# Redesigning an antibody against a DeoR family regulator

The target is a DeoR family transcriptional regulator from Gammaproteobacteria, possibly just one domain of it: MTRQCIQQVHFSKAFIGIDGWQPETGFTGRDMMRTDVVNAVLEKECEAIVLTDSSKFGAVHSYSIGPVERFNRVITDSKIRASDLMYLEHSKLTVHVVDI

The starting antibody Fv, with heavy (HC) and light (LC) chains each numbered sequentially: VH: QVQLQESGPGLVAPSQSLSITCTVSGFSLKDNAINWVRQPPGKGLEWLGMIFAQGYISYNSALKSRLSISKDNSKSQVFLKMNSLHTDDTARYYCARQSESDSGYWGQGTTLTVSS VL: DIVLTQSPASLSASVGETVTITCRASGNIDDELAWYQQKQGKSPQLLVYYASNLADGVPSRFSGSGSGTQYSLKINSLQPDDFGSYYCQHIELPPFTFGGGTKLEIK

Backbone model:
């Protein structure tokens, strides 16, 4: 139902929440149904923007959202580990860090 | 090969401003982060701040109100500016390339003396 | 901000001895710790990264160890060229603070 509705709608940008990220696993989610919605959104031709707090970096969850290459930008906070930020910068992602 | 070189004014009066340039070669600033570190005579190393590859900057909180870090990727230069200098700012100033694990490449450093 | 407490502040030892320098972090830094050697008048040089990995060209008599909040640098069979200052640095979260340093002097 939700996947079908998304396929009928046109977007220019999508803001995507995640539950975890590691270099080896990419972005991951805890919930299969929410993760399936995210994957349906990523099939659209839109700018895919991860919006998450920094606590999600270093965590791994059961459902794959995908590698960093599926996304255009990440927006996170200044508590991100420097090694994670540098890794993201070495990918194709644009990373925006908001001071907190 | 990877090289970093600092250049600065050498001698500056109190209350004036410092401007130091780090010129790099053998790597790209658009892909690499740069630290600034200083060392007062006979004392330890003090981290001043870092500019990340995509331009995010983190500063030493005690010095943040007086520090400005910037860069010009096309010129391979990173800039450190410090305002309202005190004699306690007398130190050797280094730039260093930061990797995920370490600062493995350092410049020779440039000495700043703040004296009236 | 993570504070690194390095000890001892100074140390005298003879050639051939084994010395250990410690670095204690005020919070867990997950092995994101580097060790540097600085000879007088020179820039710091990397010895150890990720707490235990030797940098290229560093003699195997140097070793790093530790985890969590407690880290050590060990120098086996001390050589005359090993005297100078040693610093730990954490790199997990800015600010990337240094330890206060250890001056190693040959007895």
């Amino acid at each position: 139902m939700t996947r079908q509705c998304i396929q009928q709608v046109h977007f220019s940008k999508a803001f995507i929440g995640i539950d975890g990220w590691q270099p080896e696993t990419g972005f991951t989610g805890r919930d299969m149904m929410r993760t399936d919605v995210v994957n349906a959104v990523l099939e659209k031709e839109c700018e895919a923007i991860v919006l998450t707090d920094s606590s999600k970096f270093g965590a791994v969850h059961s459902y794959s959202i995908g590698p960093v290459e599926r996304f255009n930008r990440v927006i996170t906070d200044s508590k991100i580990r420097a090694s994670d930020l540098m890794y993201l910068e070495h990918s194709k992602l644009t990373v925006h860090v908001v001071d907190i | 090969q990877v090289q970093l070189q600092e250049s600065g004014p050498g001698l500056v009066a109190p209350s004036q401003s410092l401007s130091i340039t780090c010129t790099v070669s053998g790597f790209s600033l658009k892909d690499n982060a740069i630290n600034w570190v200083r060392q007062p005579p006979g004392k330890g190393l003090e981290w001043l701040g870092m500019i990340f590859a995509q331009g995010y900057i983190s500063y030493n909180s005690a010095l943040k109100s007086r520090l400005s870090i910037s860069k010009d990727n096309s010129k391979s230069q990173v800039f450190l500016k410090m305002n309202s200098l005190h004699t306690d700012d007398t130190a050797r100033y280094y730039c260093a390339r930061q990797s995920e694990s370490d600062s493995g490449y350092w410049g020779q450093g440039t000495t700043l003396t703040v004296s009236s | 901000d993570i504070v690194l407490t390095q000890s001892p502040a100074s140390l005298s030892a003879s050639v051939g001895e084994t010395v250990t320098i410690t670095c204690r972090a005020s919070g867990n830094i997950d092995d994101e710790l580097a060790w540097y050697q600085q000879k007088q008048g020179k820039s710091p040089q990397l010895l150890v990264y990720y707490a235990s990995n030797l940098a290229d060209g560093v003699p195997s008599r140097f070793s790093g160890s530790g985890s969590g909040t407690q880290y050590s640098l060990k120098i086996n069979s001390l050589q005359p060229d090993d005297f100078g200052s040693y610093y730990c640095q954490h790199i997990e979260l800015p600010p990337f603070t240094f330890g206060g340093g250890t001056k190693l002097e040959i007895k």

Every structure here, and the effect of every replacement, comes from computational prediction rather than measurement.

## 1. HC D31Y

HC Asp31 hydrogen-bonds to target His90 through its backbone. Does D31Y make a better binder? No, it is predicted to make a far worse one, with no reliable docking position. Tyrosine has the same backbone atoms, so its bulk or the lost charge may be responsible.

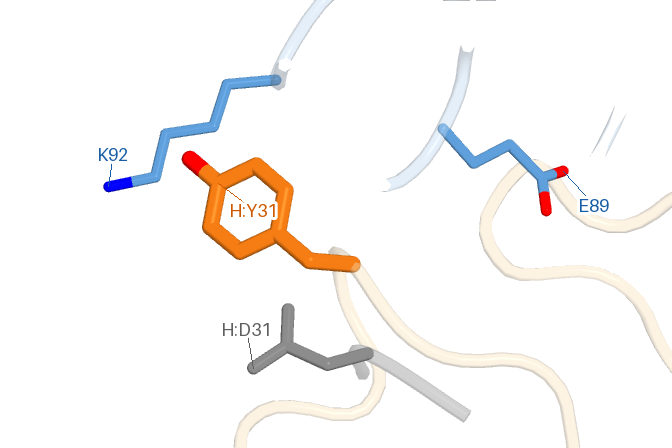
HC D31Y near target Glu89 and Lys92, with the old side chain gray, the new one orange and target residues blue. The close-ups each come from a single predicted structure, whose polar contacts are dashed; the text goes by what most predictions agree on, which may be fewer bonds.

## 2. HC Y56M/LC E32A

HC Tyr56 rests against target Val97 and hydrogen-bonds to Asp99, while LC Glu32 forms a salt bridge with target Arg81 and a hydrogen bond with Ser83. Should Y56M/E32A enhance or reduce affinity? It is expected to reduce it. Methionine touches target Leu85 and Val97, but alanine makes no steady contact. The polar bonds lost at either site could matter.

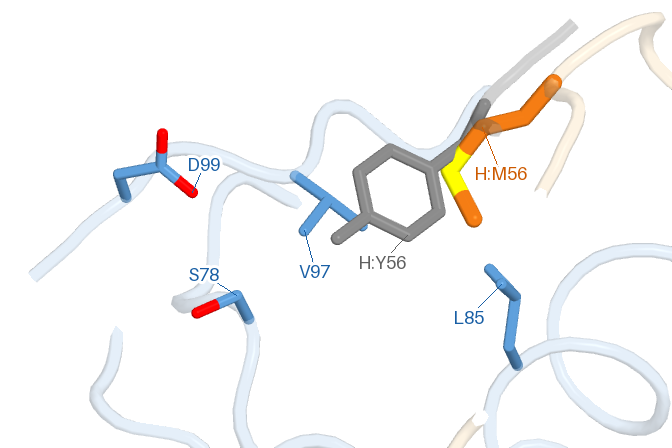
HC Y56M with target Ser78, Leu85, Val97 and Asp99.

## 3. HC E100N/LC F96L

HC Glu100 lies against target Ser83 and Met86 and hydrogen-bonds to His90; LC Phe96 covers target Ala82. What does E100N/F96L do to binding? Predicted binding holds about steady. Asparagine meets target Met86 and Tyr87. Leucine only grazes target Ala82, but LC Pro94 now contacts it, perhaps compensating.

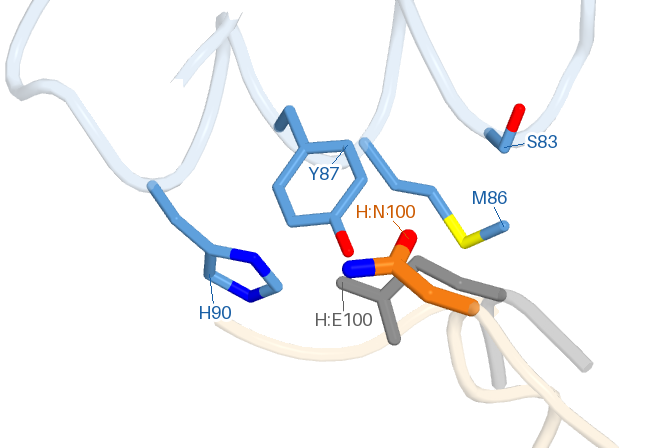
HC E100N with target Ser83, Met86, Tyr87 and His90.

## 4. HC D31Y/E100R

HC Asp31 and Glu100 both hydrogen-bond to target His90. Does D31Y/E100R raise binding? It doesn't; predicted binding falls sharply, and the docking becomes uncertain. D31Y does that alone, so we learn little about arginine.

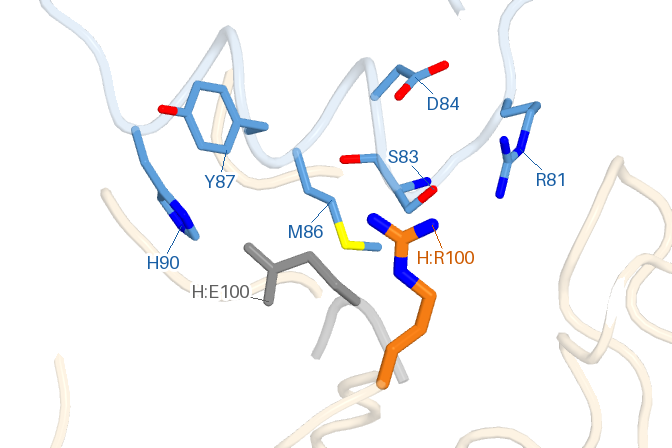
HC E100R laid onto the parent's pose, near target Arg81, Ser83, Met86 and His90.

## 5. HC M50V/F52I

HC Met50 has no steady target contact, whereas HC Phe52 presses against Ala82, Leu85, Met86 and Glu89 on a target helix. Does M50V/F52I improve the binder? No, the prediction is far worse, with no convincing complex. Isoleucine may cover the helix less well than a flat ring, though valine could contribute too.

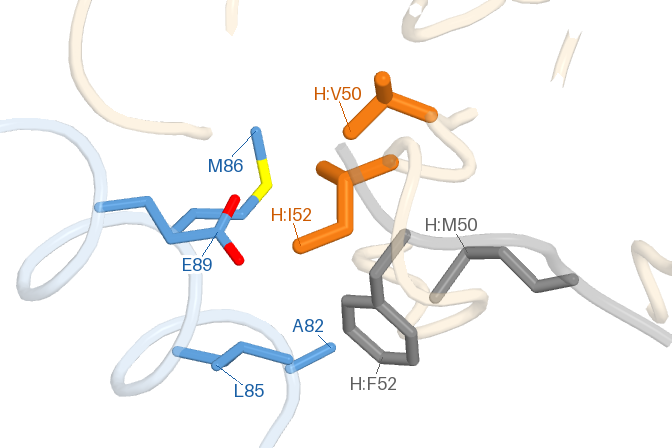
HC M50V/F52I with target Ala82, Leu85, Met86 and Glu89.

## 6. HC F52N/Y56H

HC Phe52 sits on that helix, and HC Tyr56 reaches target Val97 and Asp99. Is F52N/Y56H likely to enhance or reduce affinity? A large reduction is expected. No dependable pose emerges, plausibly because these smaller, polar side chains suit the hydrophobic surface poorly.

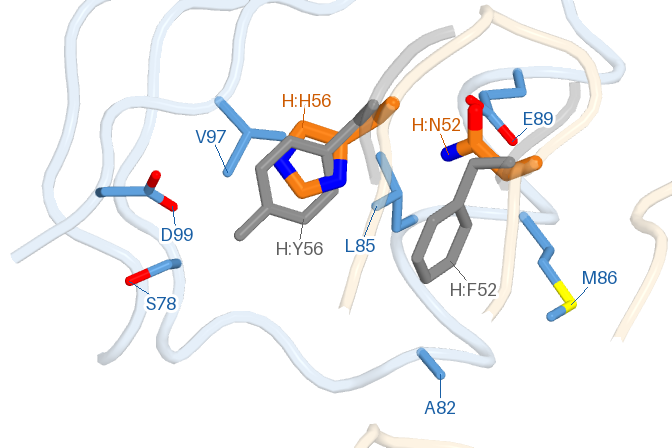
HC F52N/Y56H laid onto the parent's pose, near target Leu85, Met86, Val97 and Asp99.

## 7. HC A53F

The backbone of HC Ala53 hydrogen-bonds to target Glu89. What does A53F do to binding? Nothing notable is predicted. Phenylalanine keeps the bond and leans on target Met86, Glu89 and His90, but HC Glu100 loses its bond to that histidine. Gain and loss may cancel.

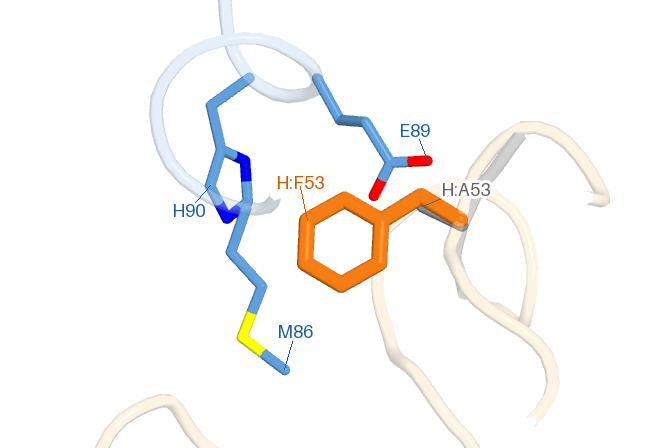
HC A53F with target Met86, Glu89 and His90.

## 8. HC F52W/S99A

HC Phe52 covers the target helix, while HC Ser99 just brushes target Met86. Does F52W/S99A raise binding? No, modelled binding drops steeply, and the antibody cannot be placed reliably. Tryptophan may be too large, although its effect is not isolated.

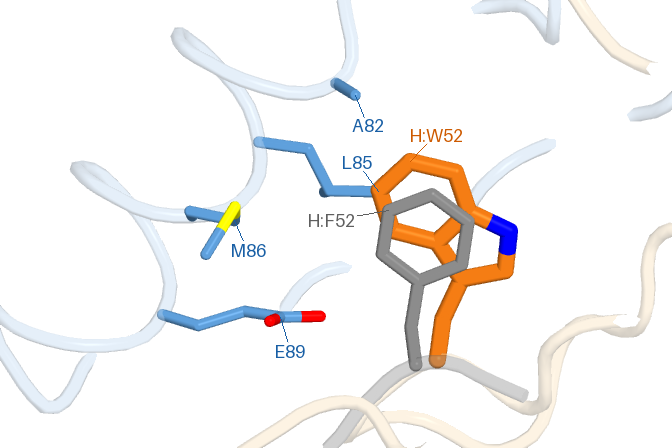
HC F52W with target Ala82, Leu85, Met86 and Glu89.

## 9. HC F52Y/Y56E

HC Phe52 touches the helix around target Leu85, and HC Tyr56 bonds to target Asp99. Does F52Y/Y56E make a better binder? No, a far worse one is predicted, without a settled pose. Glutamate might repel target Asp99, and the added hydroxyl might fit badly against the helix.

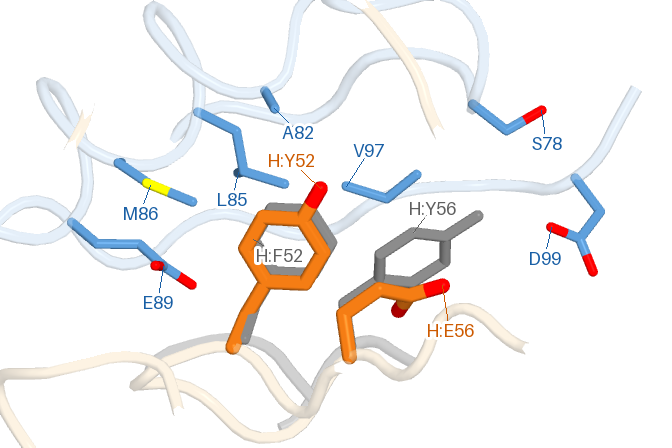
HC F52Y/Y56E with target Leu85, Met86, Glu89, Val97 and Asp99.

## 10. HC Y56S

Here HC Tyr56, the partner of target Val97 and Asp99, changes alone. Should Y56S enhance or reduce affinity? It is expected to reduce it greatly, leaving the docking unresolved. Serine has a hydroxyl but probably lacks the reach and surface of the ring.

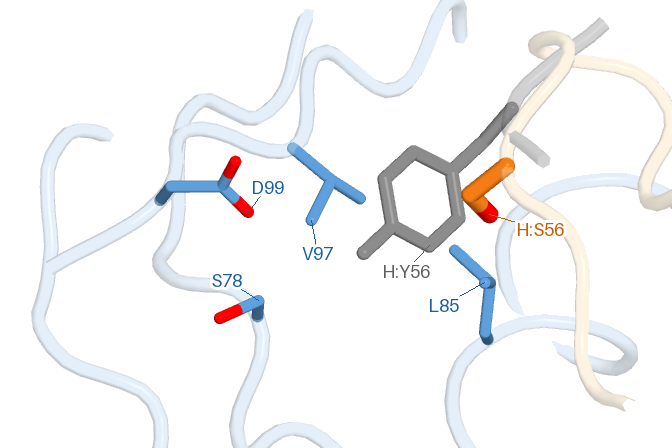
HC Y56S with target Ser78, Leu85, Val97 and Asp99.

## 11. HC E100M/LC L93R

HC Glu100 contacts target Ser83, Met86 and His90, and LC Leu93 rests on target Arg81. What does E100M/L93R do to binding? It strengthens predicted binding, and this design becomes the parent.

Methionine lies against target Met86, Tyr87 and His90. Arginine still touches target Arg81 and adds a hydrogen bond to the backbone of Lys79. That bond, the more hydrophobic helix contact, or both may outweigh a bond lost between HC Ala53 and target Glu89.

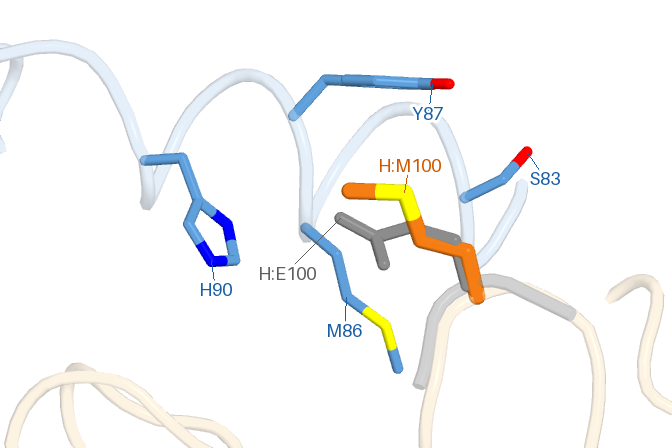
HC E100M with target Ser83, Met86, Tyr87 and His90.

## 12. LC E92Y

LC Glu92 shares a backbone-to-backbone hydrogen bond with target Ala82. Does E92Y raise binding? In the prediction it does, giving a new parent.

Tyrosine keeps the bond and settles against target Arg81, which trades its contact with LC Arg93 for a salt bridge with LC Asp30. LC Glu32 regains its bond to target Ser83, while HC Phe52 slips off target Ala82. An aromatic ring with acids nearby likely suits arginine's flat, positive tip.

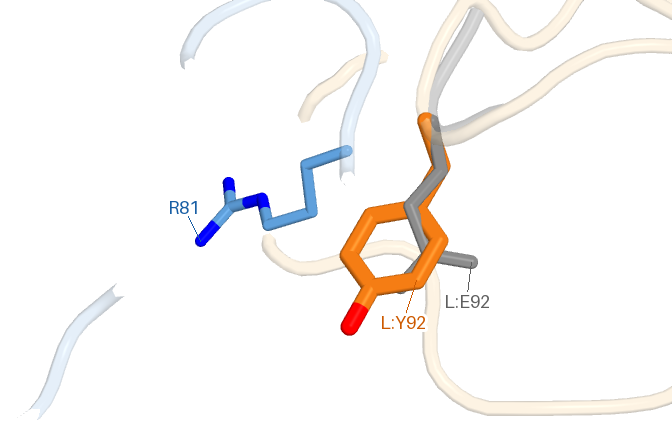
LC E92Y with target Arg81.

## 13. HC Y56G

HC Tyr56 still engages target Val97 and Asp99. Does Y56G improve this parent? No, it is predicted to be far worse, with no trustworthy pose. Glycine has no side chain to make either contact, and the gains elsewhere apparently cannot compensate.

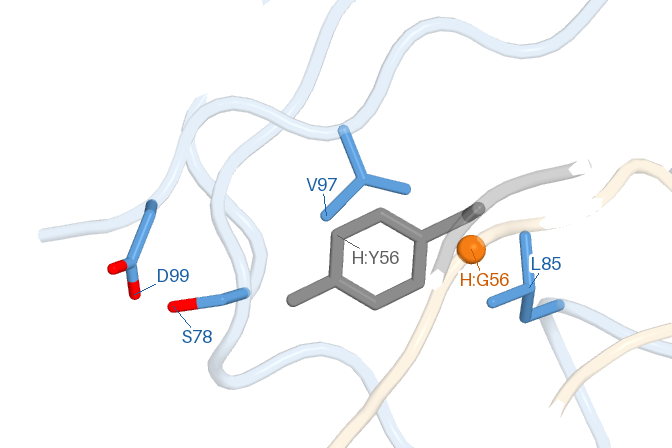
HC Y56G with target Ser78, Leu85, Val97 and Asp99.

## 14. HC F52M

HC Phe52 now touches target Leu85, Met86 and Glu89. Is F52M expected to enhance or reduce affinity? To reduce it, by a lot. Methionine reaches the same residues, yet hydrogen bonds vanish between HC Asp31 and target His90, and between HC Tyr56 and target Asp99. The rigid ring may hold its neighbors in position.

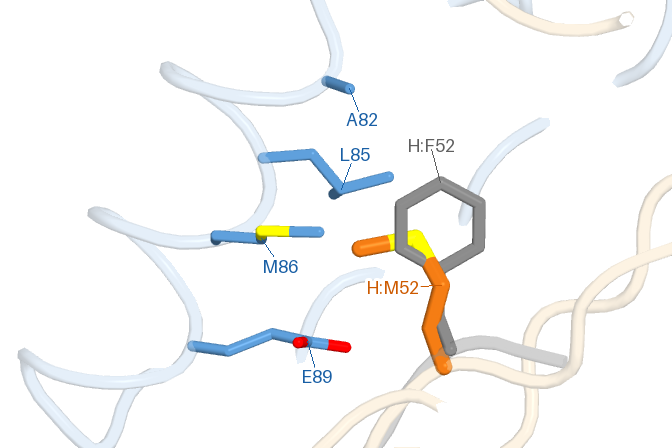
HC F52M with target Ala82, Leu85, Met86 and Glu89.

## 15. HC D31G/LC Y92W

HC Asp31 bonds to target His90, and LC Tyr92 engages target Arg81 and Ala82. What does D31G/Y92W do to binding? It weakens modelled binding. Both new residues keep those contacts, but LC Asp30 no longer nestles against target Arg81. Glycine's flexibility or tryptophan's bulk could be the cause.

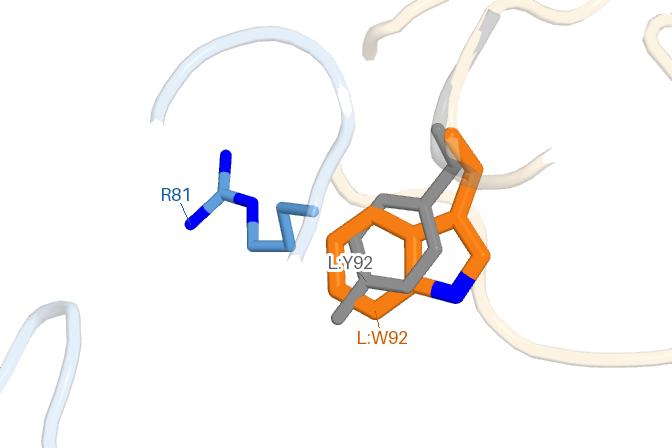
LC Y92W with target Arg81.

## 16. HC G104P/LC E32D

HC Gly104 makes no lasting target contact, while LC Glu32 bonds to target Arg81 and Ser83. Does G104P/E32D raise binding? It is predicted to, and both replacements enter the parent.

The shorter aspartate keeps only the salt bridge to target Arg81. LC Asp30 adds a backbone hydrogen bond to that arginine, and HC Met100 gains contact with target Ala82 and Ser83. A shorter acid may allow a closer approach, or proline may stiffen its loop.

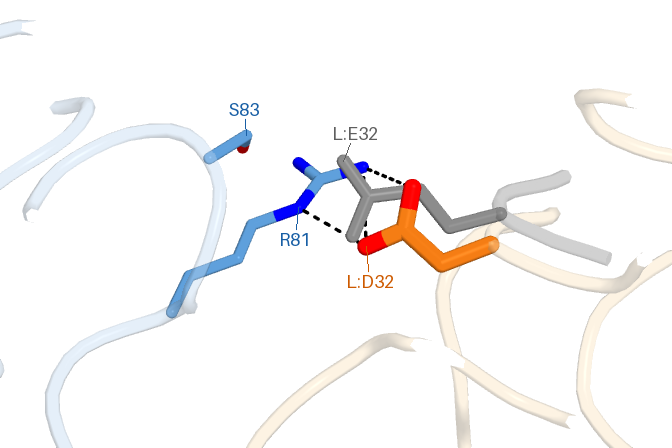
LC E32D with target Arg81 and Ser83.

## 17. HC S99D/D102S

Neither HC Ser99 nor HC Asp102 steadily touches the target in this parent. Does S99D/D102S make a better binder? No, the prediction is about the same. The new aspartate skims target Met86, the serine stays clear, and HC Met100 loses touch with target Ala82. Both edited positions seem peripheral.

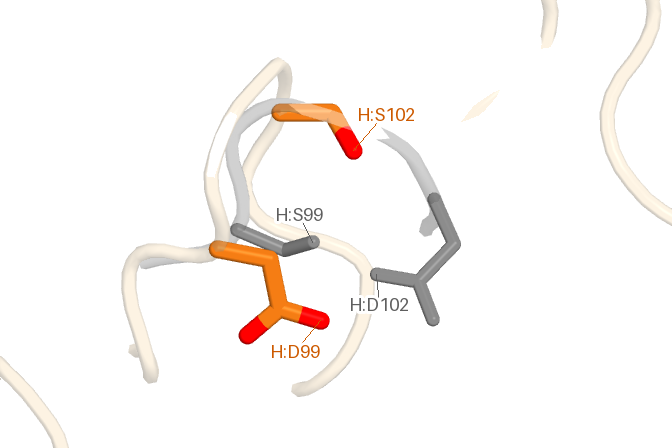
HC S99D/D102S, with no target residue close enough to draw.

## 18. HC Y56L/Q98I

HC Tyr56 contacts target Val97 and Asp99, and HC Gln98 lies against target Met86. Should Y56L/Q98I enhance or reduce affinity? A large reduction is expected, with no clear binding pose. Leucine cannot supply tyrosine's hydrogen bond, a likely cost, though isoleucine may share the blame.

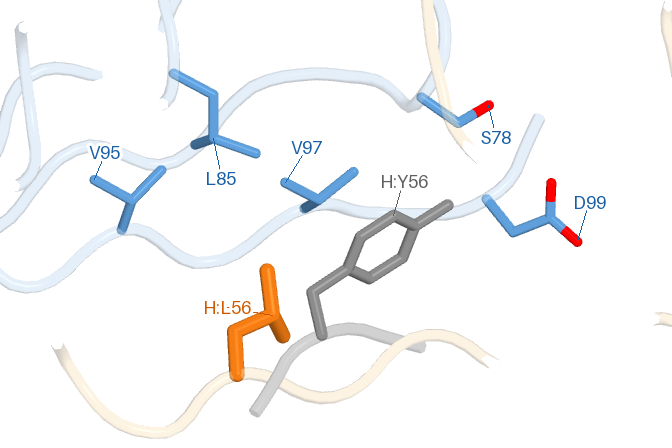
HC Y56L with target Ser78, Leu85, Val95, Val97 and Asp99.

## What this target wants from a binder

The best design comes from trial 16. It carries HC E100M/G104P and LC E32D/E92Y/L93R, has a confidently modelled interface, and is predicted to bind far better than the start.

Its sequence: VH: QVQLQESGPGLVAPSQSLSITCTVSGFSLKDNAINWVRQPPGKGLEWLGMIFAQGYISYNSALKSRLSISKDNSKSQVFLKMNSLHTDDTARYYCARQSMSDSPYWGQGTTLTVSS VL: DIVLTQSPASLSASVGETVTITCRASGNIDDDLAWYQQKQGKSPQLLVYYASNLADGVPSRFSGSGSGTQYSLKINSLQPDDFGSYYCQHIYRPPFTFGGGTKLEIK

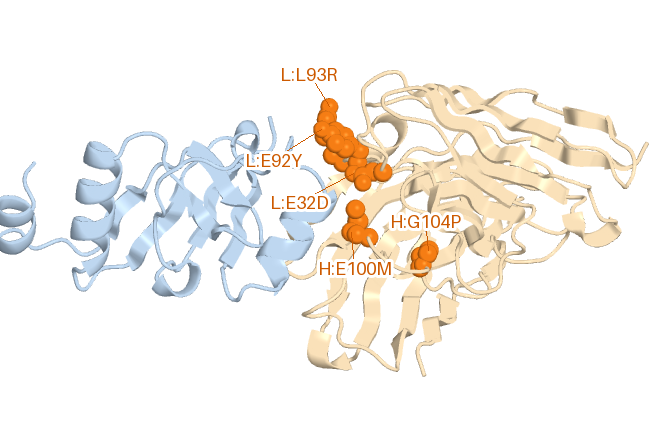
The final complex, with the target pale blue, the binder pale orange and side chains that differ from the start as orange spheres.

The predictions favor keeping two aromatic anchors: HC Phe52 on target Leu85, Met86 and Glu89, and HC Tyr56 on target Val97 and Asp99. Every variant replacing either fares worse. Around them, HC Asp31 bonds to target His90, HC Gln98 touches target Met86, and HC Gln54, never varied, hydrogen-bonds to the target backbone at Glu89, Leu93 and Val95.

They also favor surrounding target Arg81 with tyrosine at LC 92 and aspartates at LC 30 and 32. Flexible, hydrophobic HC Met100 covers the helix, with HC Pro104 off the interface. LC Arg93 ends up against target Lys79, despite their like charges. Of the retained replacements, only LC E92Y shows its benefit alone.

The predictions argue against tyrosine at HC 31, small residues at HC 56, and treating hydrophobic side chains as interchangeable at HC 52, where touching the same target residues is not enough.